Interviewer: The target is an ASCH domain-containing protein from Chloroflexus.

Target sequence: MQLSPQLWQQIIAATQSQPTWHERLSRWYHTQSNPTIHLVILREPYLSRILSGQKRIESRFAHDRRPPFGRVAVGDILLLKGAGGPLAGLALATEVISRPLSAGEIHEIRRAYEHDLAIADPDFWSAHATARYVTLVWIDDVWPLPPLPLPRRDRRGWVIVQR

Starting nanobody: QVQLQESGGGLVQAGGSLRLSCKASGITVSTYYMTWYRQAPGKERELVALIYPGGFTVTVDSVKGRFTISRDNVQNTVYLEMNNLKPEDTAVYYCNALKSDSTEQYWGQGTQVTVSS

Structure prediction before any mutation:
Amino acid sequence: MQLSPQLWQQIIAATQSQPTWHERLSRWYHTQSNPTIHLVILREPYLSRILSGQKRIESRFAHDRRPPFGRVAVGDILLLKGAGGPLAGLALATEVISRPLSAGEIHEIRRAYEHDLAIADPDFWSAHATARYVTLVWIDDVWPLPPLPLPRRDRRGWVIVQR
Amino acid sequence: QVQLQESGGGLVQAGGSLRLSCKASGITVSTYYMTWYRQAPGKERELVALIYPGGFTVTVDSVKGRFTISRDNVQNTVYLEMNNLKPEDTAVYYCNALKSDSTEQYWGQGTQVTVSS
């Protein structure tokens, strides 16, 4: 996926009051260097819970090896977007686990991480009970953006961003 | 038909307080990013405070600790509580609504805040 140069200028300009984020995004935009940037599509309340620091881990469960499985590295940048809605925040991936799941292992994931996943849906764990792959991404250095409209259909929940 | 109606502006002495209101009709404020912007003469419009659909709030550093954004979902109204006002806070204050799940956006007409020394 590519974002327009105009949108990149808006994102970078919105970080002027936070020098660390401003330098980080400016360097990325003007170089061919790491890190990878990910567009992370989130529903409420999860987007707000990430922005407040209540949700410290984002999880993606799947039946195949689709992104983000095996595609996220420590230090990667996360663009946090509301499903169907605006771009609303930035974050860093600070730890990543990607692995296959055997039957019953999802209960161990729940036991270990349920608090930091900040799950709001009562059916979350049953809906993922037969998932074959998990990616867990620890989220830190969160910075809320002024909401920036991003007119697109969100067909996938996680997209790797191209220049 | 969507309308955002700001009120509560006026003339106040430095160190004083004001409470701005943004009453919305035609939308439900809890499903929007609700933002206060301000624009001083000769300056670009700037974000002041924002409340997310999930209730998380953000204020810019220049007003942190002095201004508080809040929302009343029953009255469908967003507030900006402004304390310890300074002459540099003098501006027209605008309410903005941006839908959480689309690109739908609305602006109010603005309310003048003037802080005298």
């Amino acid at each position: 996926m590519q974002l327009s140069p105009q949108l990149w200028q808006q994102i970078i300009a919105a970080t002027q009051s936070q020098p660390t984020w401003h330098e980080r995004l400016s360097r990325w935009y003007h170089t061919q260097s790491n890190p990878t940037i990910h567009l992370v599509i989130l529903r409420e309340p999860y987007l707000s819970r990430i922005l407040s620091g209540q949700k410290r881990i984002e999880s993606r469960f799947a039946h195949d090896r689709r992104p983000p499985f095996g595609r996220v590295a420590v230090g990667d940048i996360l663009l946090l977007k509301g499903a169907g809605g605006p771009l609303a925040g930035l974050a860093l991936a600070t730890e990543v686990i990607s692995r296959p799941l055997s039957a019953g292992e999802i209960h161990e994931i729940r036991r270990a991480y349920e608090h930091d996943l900040a799950i709001a849906d009562p059916d979350f764990w049953s809906a993922h009970a037969t998932a074959r792959y998990v990616t867990l991404v620890w989220i830190d250095d969160v910075w809320p953006l002024p909401p920036l409209p991003l007119p697109r259909r969100d067909r996938r929940g996680w997209v790797i961003v191209q220049r | 038909q969507v309308q955002l109606q700001e009120s509560g502006g006026g003339l106040v002495q430095a160190g004083g307080s004001l409470r701005l209101s943004c009453k919305a009709s035609g939308i439900t404020v809890s499903t929007y990013y609700m933002t206060w912007y301000r624009q001083a003469p000769g300056k670009e419009r700037e974000l002041v405070a924002l409340i997310y659909p999930g209730g998380f709030t953000v204020t810019v550093d220049s007003v942190k600790g002095r201004f508080t954004i809040s929302r009343d979902n029953v009255q469908n109204t967003v507030y900006l509580e402004m304390n310890n006002l300074k002459p540099e806070d003098t501006a027209v204050y605008y309410c903005n609504a941006l839908k959480s799940d689309s690109t739908e956006q609305y602006w109010g007409q603005g309310t003048q805040v003037t802080v005298s020394s």

Designer: Every structure and every effect on binding here comes from computation, not experiment.

Interviewer: Numbering each chain sequentially, take binder substitutions Tyr52→Phe, Gly54→Ser and Asp101→Gly. Tyr52 packs against target Leu51 and hydrogen-bonds to the Ala88 and Leu145 backbone; the others make only glancing contacts. Should binding rise or fall?

Designer: Predicted binding falls sharply, with no reliable pose. Phenylalanine lacks tyrosine's hydrogen-bonding hydroxyl, but any of the three could be responsible.

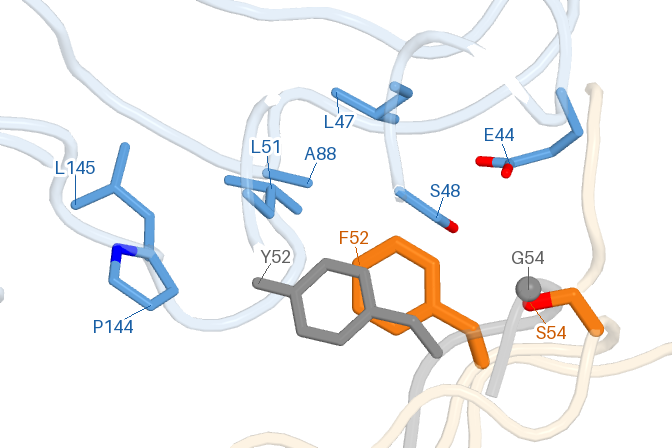
Tyr52→Phe and Gly54→Ser near target Leu51, Ala88 and Leu145, with old side chains gray, new ones orange and target residues blue. Only one of the repeated predictions is pictured each time, with dashes for its possible hydrogen bonds; a bond that most other predictions lack is treated as absent in the text.

Interviewer: Which way does binding move with Met34→Asn, Tyr52→Met and Ser100→Asp? Met34 has no steady contact, and Ser100 grazes target Ala83, Gly85 and Pro86.

Designer: Upward in the prediction, so this becomes the parent sequence. Met52, in CDR2, lies against target Leu47, Ser48 and Leu51, while Asp100 brushes target Gly84. Flexible, nonpolar methionine may suit that helix, though the credit is shared.

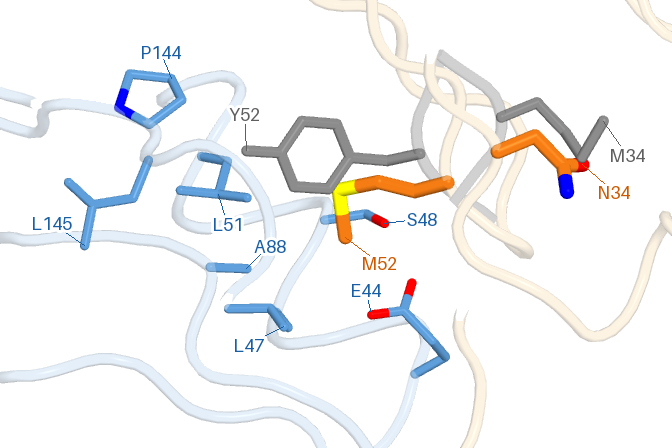
Tyr52→Met and Met34→Asn, with target Leu47, Ser48 and Leu51.

Interviewer: Would Thr31→Asn, Gly54→Glu and Asp100→Ser bind less well? Thr31 has no steady contact, Gly54 skims target Glu44 and Ser48, and Asp100 brushes Gly84.

Designer: Yes, less well, as modelled. Glu54 sits against target Glu44, and the like charges plausibly repel.

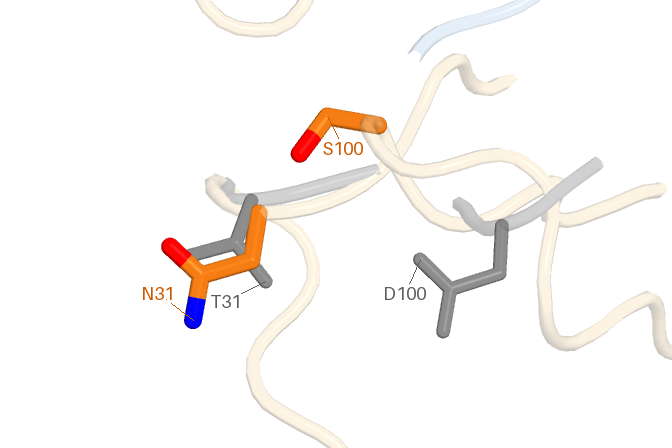
Asp100→Ser and Thr31→Asn, with no target residue close enough to show.

Interviewer: What happens with Val58→Ile, Lys99→Asp and Thr103→Asp? Val58 rests on target Pro144, Lys99 grazes the target's Gly84–Pro86 stretch, and Thr103 has no steady contact.

Designer: Predicted binding rises greatly, and all three are kept. The pose shifts: Ile58 meets target Pro147, both new aspartates brush Gly84, and binder Asp100 hydrogen-bonds to the target backbone. The gain may reflect this overall reseating.

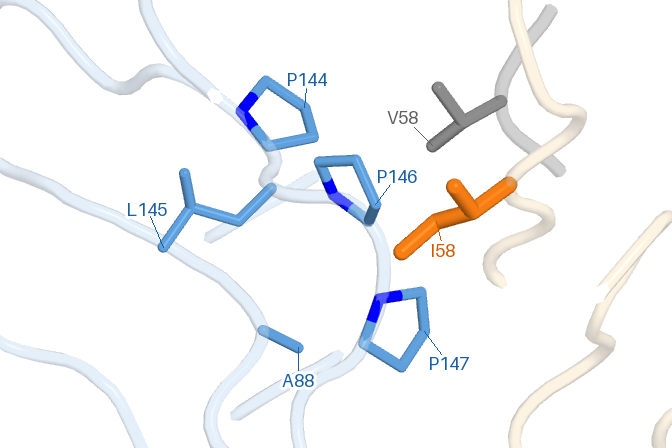
Val58→Ile beside target Pro144, Pro146 and Pro147.

Interviewer: Is binding tighter or looser with Phe56→Leu, Leu98→Phe and Asp100→Gln? Phe56 covers target Ser48, Leu51, Ser52 and Pro144; Leu98 skims Gly84–Pro86; Asp100 bonds to the Glu44, Ala83 and Gly84 backbone.

Designer: Much looser, computationally, with no dependable pose. Two well-connected residues change together, and either could matter.

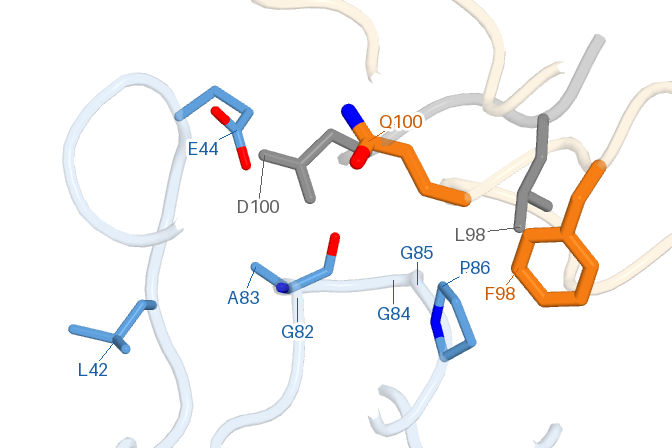
Asp100→Gln and Leu98→Phe near target Glu44, Ala83 and Gly84.

Interviewer: Would Asp100→Ile alone, at that same backbone-binding position, raise or lower binding?

Designer: Lower it greatly, the model predicts, leaving no convincing complex. Isoleucine is branched and its side chain cannot hydrogen-bond, so it probably fits poorly against exposed backbone.

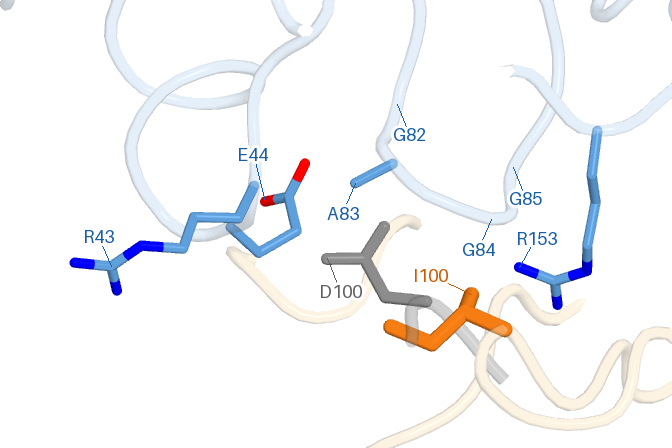
Asp100→Ile near target Glu44, Ala83 and Gly84.

Interviewer: Gln105, in CDR3, has no steady contact. Where does Gln105→Glu take binding?

Designer: Upward, by prediction, giving a new parent sequence. Glu105 makes no steady contact either. Elsewhere, binder Met52 gains target Glu44 and Ile58 gains Pro144, while Asp100 loses its bond to Glu44. The contacts don't explain the improvement.

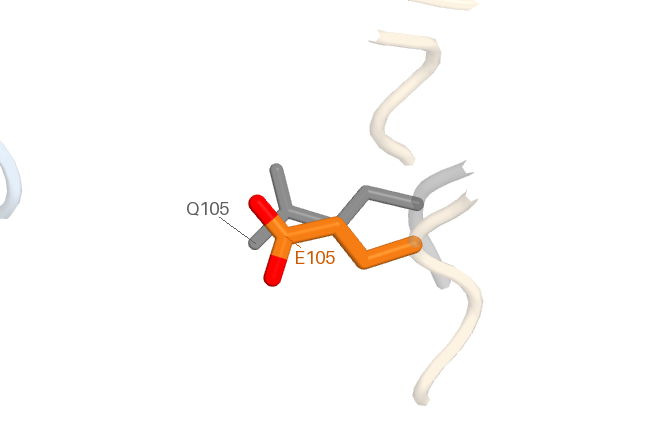
Gln105→Glu, with no target residue close enough to show.

Interviewer: Would Gly54→Leu, Asp99→Tyr and Asp100→Asn weaken binding? Gly54's backbone bonds to target Glu44, Asp99 brushes target Gly84, and Asp100 pairs with Gly84 backbone to backbone.

Designer: Yes, greatly, in the prediction, and no pose is credible. Leucine might crowd the space around glycine, and two negative charges disappear too.

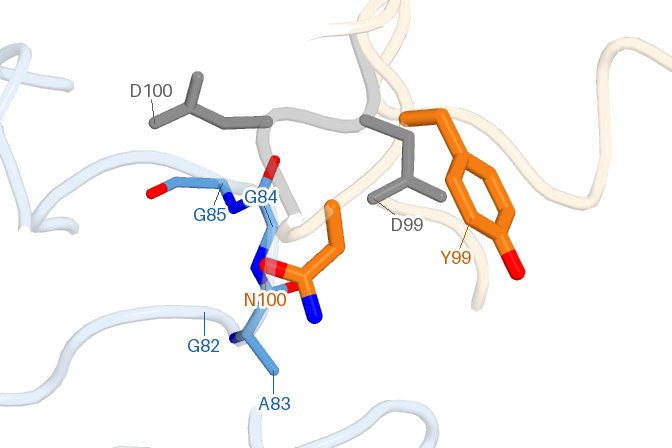
Asp100→Asn and Asp99→Tyr near target Ala83, Gly84 and Gly85.

Interviewer: Ile58 spans target Pro144 and Pro147. What happens with Ile58→Val?

Designer: Predicted binding goes down. Valine keeps Pro147 but loses Pro144, suggesting that isoleucine's extra carbon helps it reach both rings.

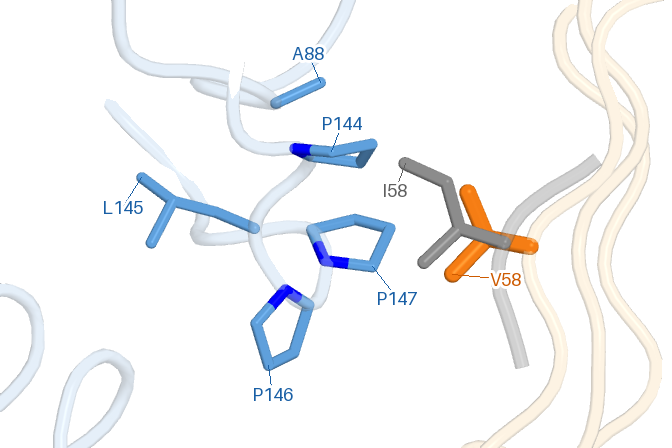
Ile58→Val beside target Pro144 and Pro147.

Interviewer: Tighter or looser with Thr31→Asp, Asn34→Met and Gly54→Asp? Only Gly54 has a steady contact, its bond to target Glu44.

Designer: Far looser, as computed, without a trustworthy pose. This again places an acid beside Glu44, although the other substitutions may contribute.

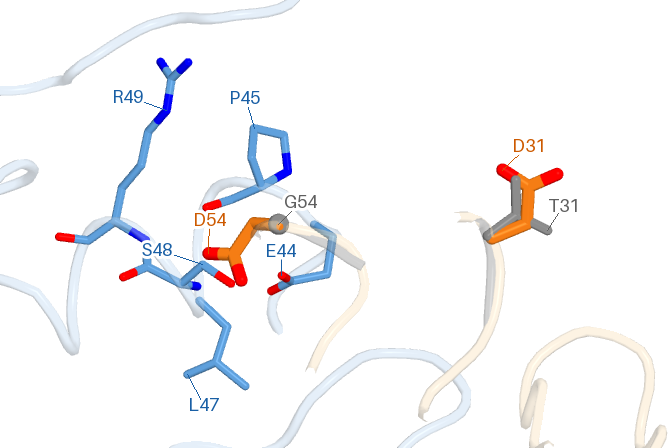
Gly54→Asp and Thr31→Asp, with target Glu44, Pro45 and Ser48.

Interviewer: Leu98 lightly touches target Gly84 and Gly85. Would Leu98→Gly raise or lower binding?

Designer: Neither; predicted binding is about the same, and the parent sequence stays. Gly98 still brushes Gly84, so the leucine side chain apparently adds little in this pose.

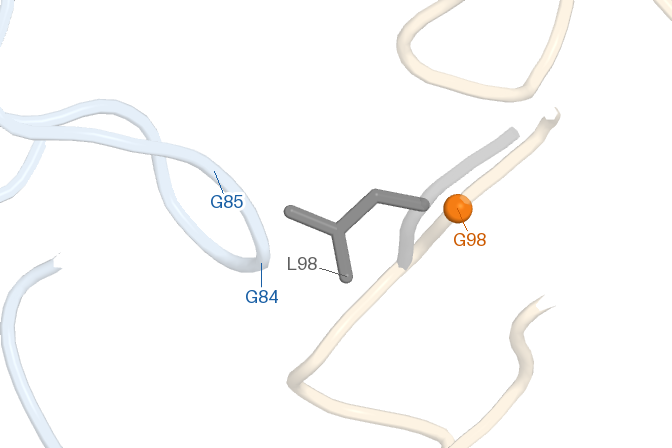
Leu98→Gly beside target Gly84 and Gly85.

Interviewer: Asp101 rests against target Gly84 and hydrogen-bonds to its backbone. Which direction does Asp101→Trp send binding?

Designer: Steeply downward, in the model. Tryptophan lies against target Arg43 instead, while binder Met52 loses Glu44 and Ile58 loses Pro144. The bulky ring seemingly cannot replace a small polar anchor.

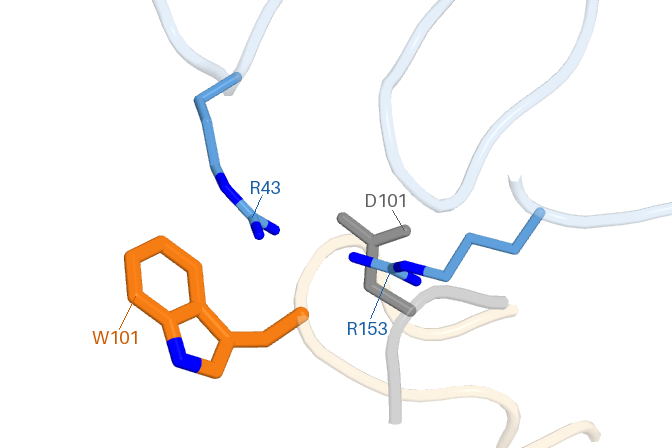
Asp101→Trp with target Arg43 and Arg153.

Interviewer: Met52 touches target Glu44, Leu47 and Leu51. Would Met52→Tyr, restoring the starting residue, bind less well?

Designer: Yes, predicted binding is far weaker, with no reliable pose. Tyrosine is accommodated in the starting design, but the shifted arrangement may leave room only for a slimmer, flexible chain.

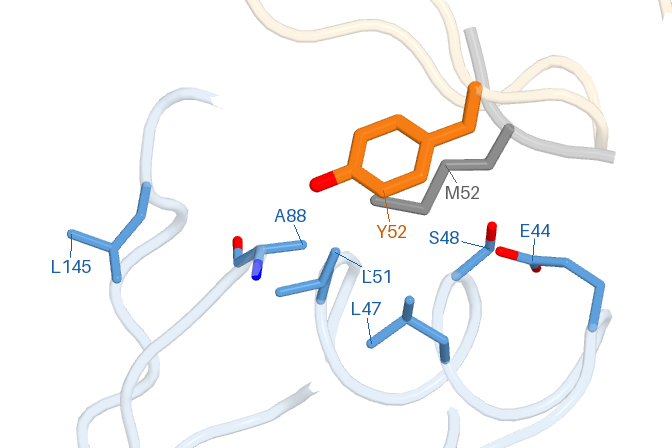
Met52→Tyr near target Glu44, Leu47 and Leu51.

Interviewer: What happens with Leu50→Arg, Phe56→Gly and Asp99→Gln? Leu50 rests on target Pro147, Phe56 covers the target's helix and Pro144, and Asp99 brushes Gly84.

Designer: Predicted binding drops heavily, and no convincing complex forms. Removing a ring and putting charge against proline could each undermine nonpolar packing.

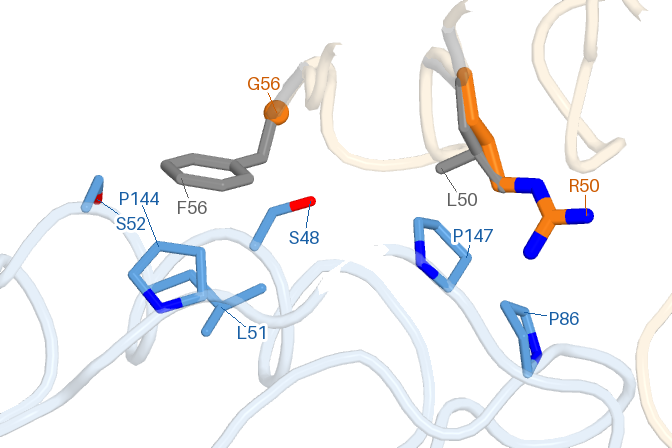
Phe56→Gly and Leu50→Arg near target Leu51, Pro144 and Pro147.

Interviewer: Do Pro53→Ala, Phe56→Val and Asp101→Ser tighten or loosen binding? They replace contacts with target Glu44, the helix and Gly84, respectively.

Designer: They loosen it greatly in the prediction, leaving the pose uncertain. Valine probably cannot cover phenylalanine's area, though Phe56 never changes alone.

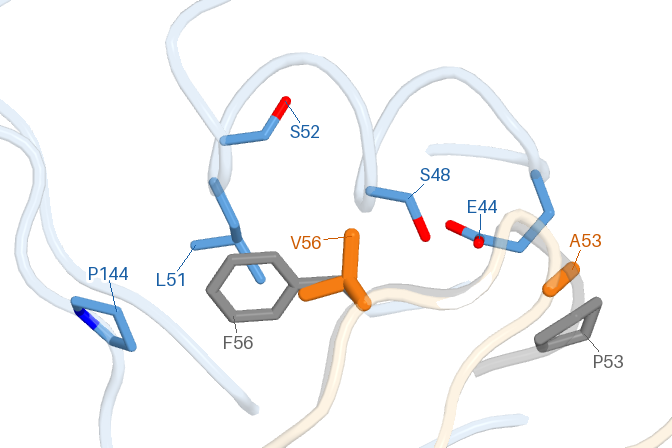
Phe56→Val and Pro53→Ala near target Glu44, Leu51 and Pro144.

Interviewer: Would Tyr33→Phe, Ile58→Asp and Leu98→Ser raise or lower binding? Tyr33, in CDR1, lies along target Gly84–Pro86, Ile58 spans Pro144 and Pro147, and Leu98 skims Gly84 and Gly85.

Designer: Lower it greatly, as modelled, with no dependable pose. Since position 98 tolerates glycine, suspicion falls on the charge against the prolines or the missing tyrosine hydroxyl.

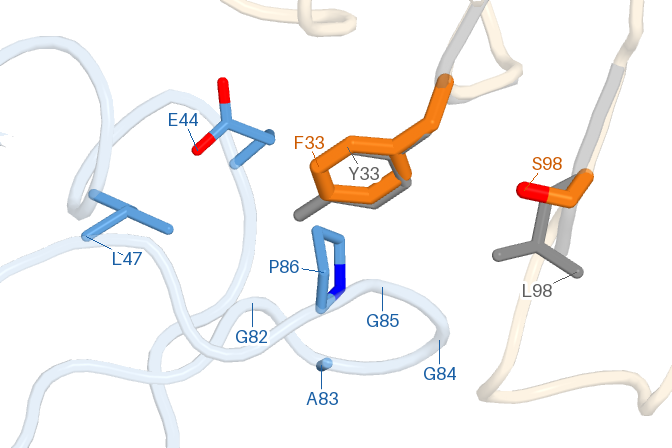
Tyr33→Phe and Leu98→Ser near target Gly84, Gly85 and Pro86.

Interviewer: Which way with Tyr33→Thr, Leu50→Tyr and Gly54→Arg? The old residues meet target Gly84–Pro86, Pro147 and Glu44, respectively.

Designer: Far downward, by prediction, and no pose is credible. Arginine could in principle pair with Glu44, but it may not fit, and two packing residues also change size.

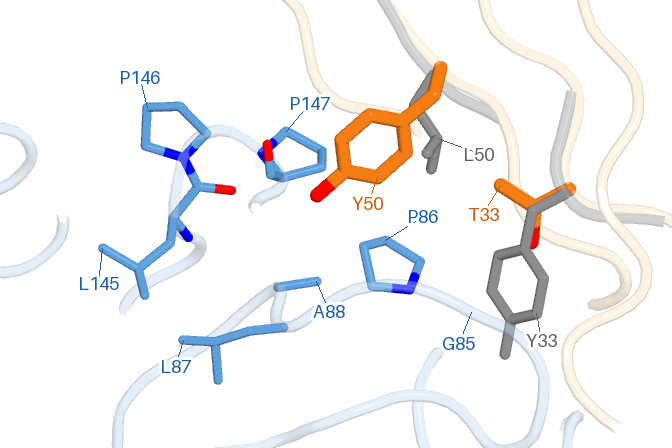
Tyr33→Thr and Leu50→Tyr near target Pro86 and Pro147.

Interviewer: Would Gly54→Asp, Asp99→Glu and Asp100→Asn bind less well? Gly54 bonds to target Glu44, and both aspartates sit by target Gly84.

Designer: Yes, predicted binding is much weaker, with no trustworthy pose. The CDR3 substitutions are conservative, yet Asp100 loses its charge, and Asp54 may repel Glu44.

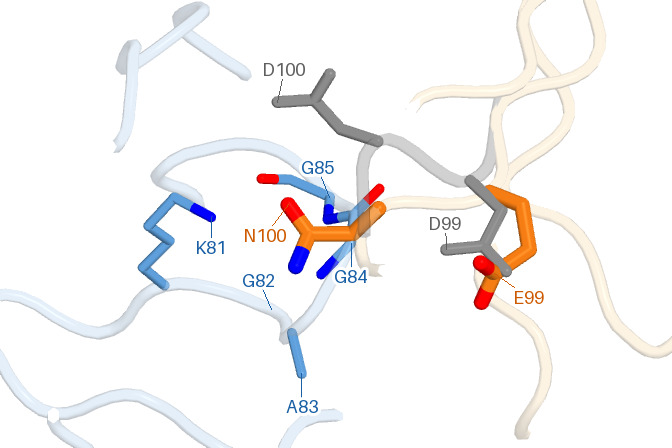
Asp100→Asn and Asp99→Glu near target Ala83, Gly84 and Gly85.

Interviewer: Which design is best overall?

Designer: The one carrying Met34→Asn, Tyr52→Met, Val58→Ile, Lys99→Asp, Ser100→Asp, Thr103→Asp and Gln105→Glu. It has a confidently modelled interface and far better predicted binding than the start.

Its sequence: QVQLQESGGGLVQAGGSLRLSCKASGITVSTYYNTWYRQAPGKERELVALIMPGGFTITVDSVKGRFTISRDNVQNTVYLEMNNLKPEDTAVYYCNALDDDSDEEYWGQGTQVTVSS

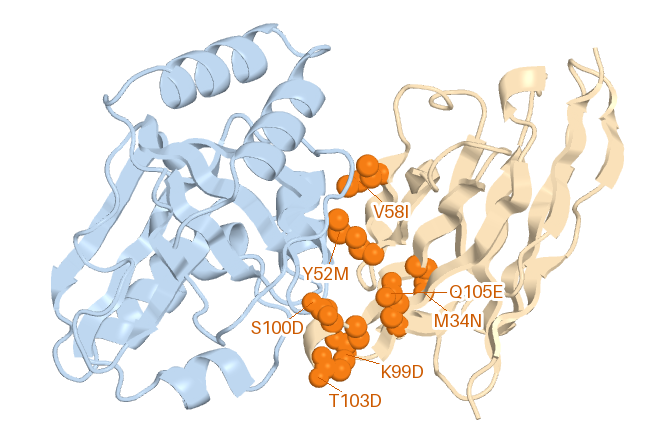
The final complex, with the target pale blue, the binder pale orange and side chains that differ from the start as orange spheres.

Interviewer: What does this target want from a binder?

Designer: The predictions favor nonpolar packing beside small polar anchors. Flexible Met52 and aromatic Phe56 cover the target's helix around Leu51. Binder Ile58, Leu50 and framework Leu47 meet target Pro147, with Ile58 also reaching Pro144. Tyr33 lies along target Gly84–Pro86, where Asp100 and Asp101 hydrogen-bond to the Gly84 backbone. Pro53 and Gly54 sit against target Glu44.

Single substitutions argue against tyrosine at 52, valine at 58, isoleucine at 100 and tryptophan at 101, whereas position 98 can lose its side chain. Combined substitutions suggest, less firmly, keeping Tyr33, Leu50, Gly54 and Phe56, and avoiding acids beside target Glu44. A more acidic CDR3 accompanies the predicted gains, though the contacts only partly explain why.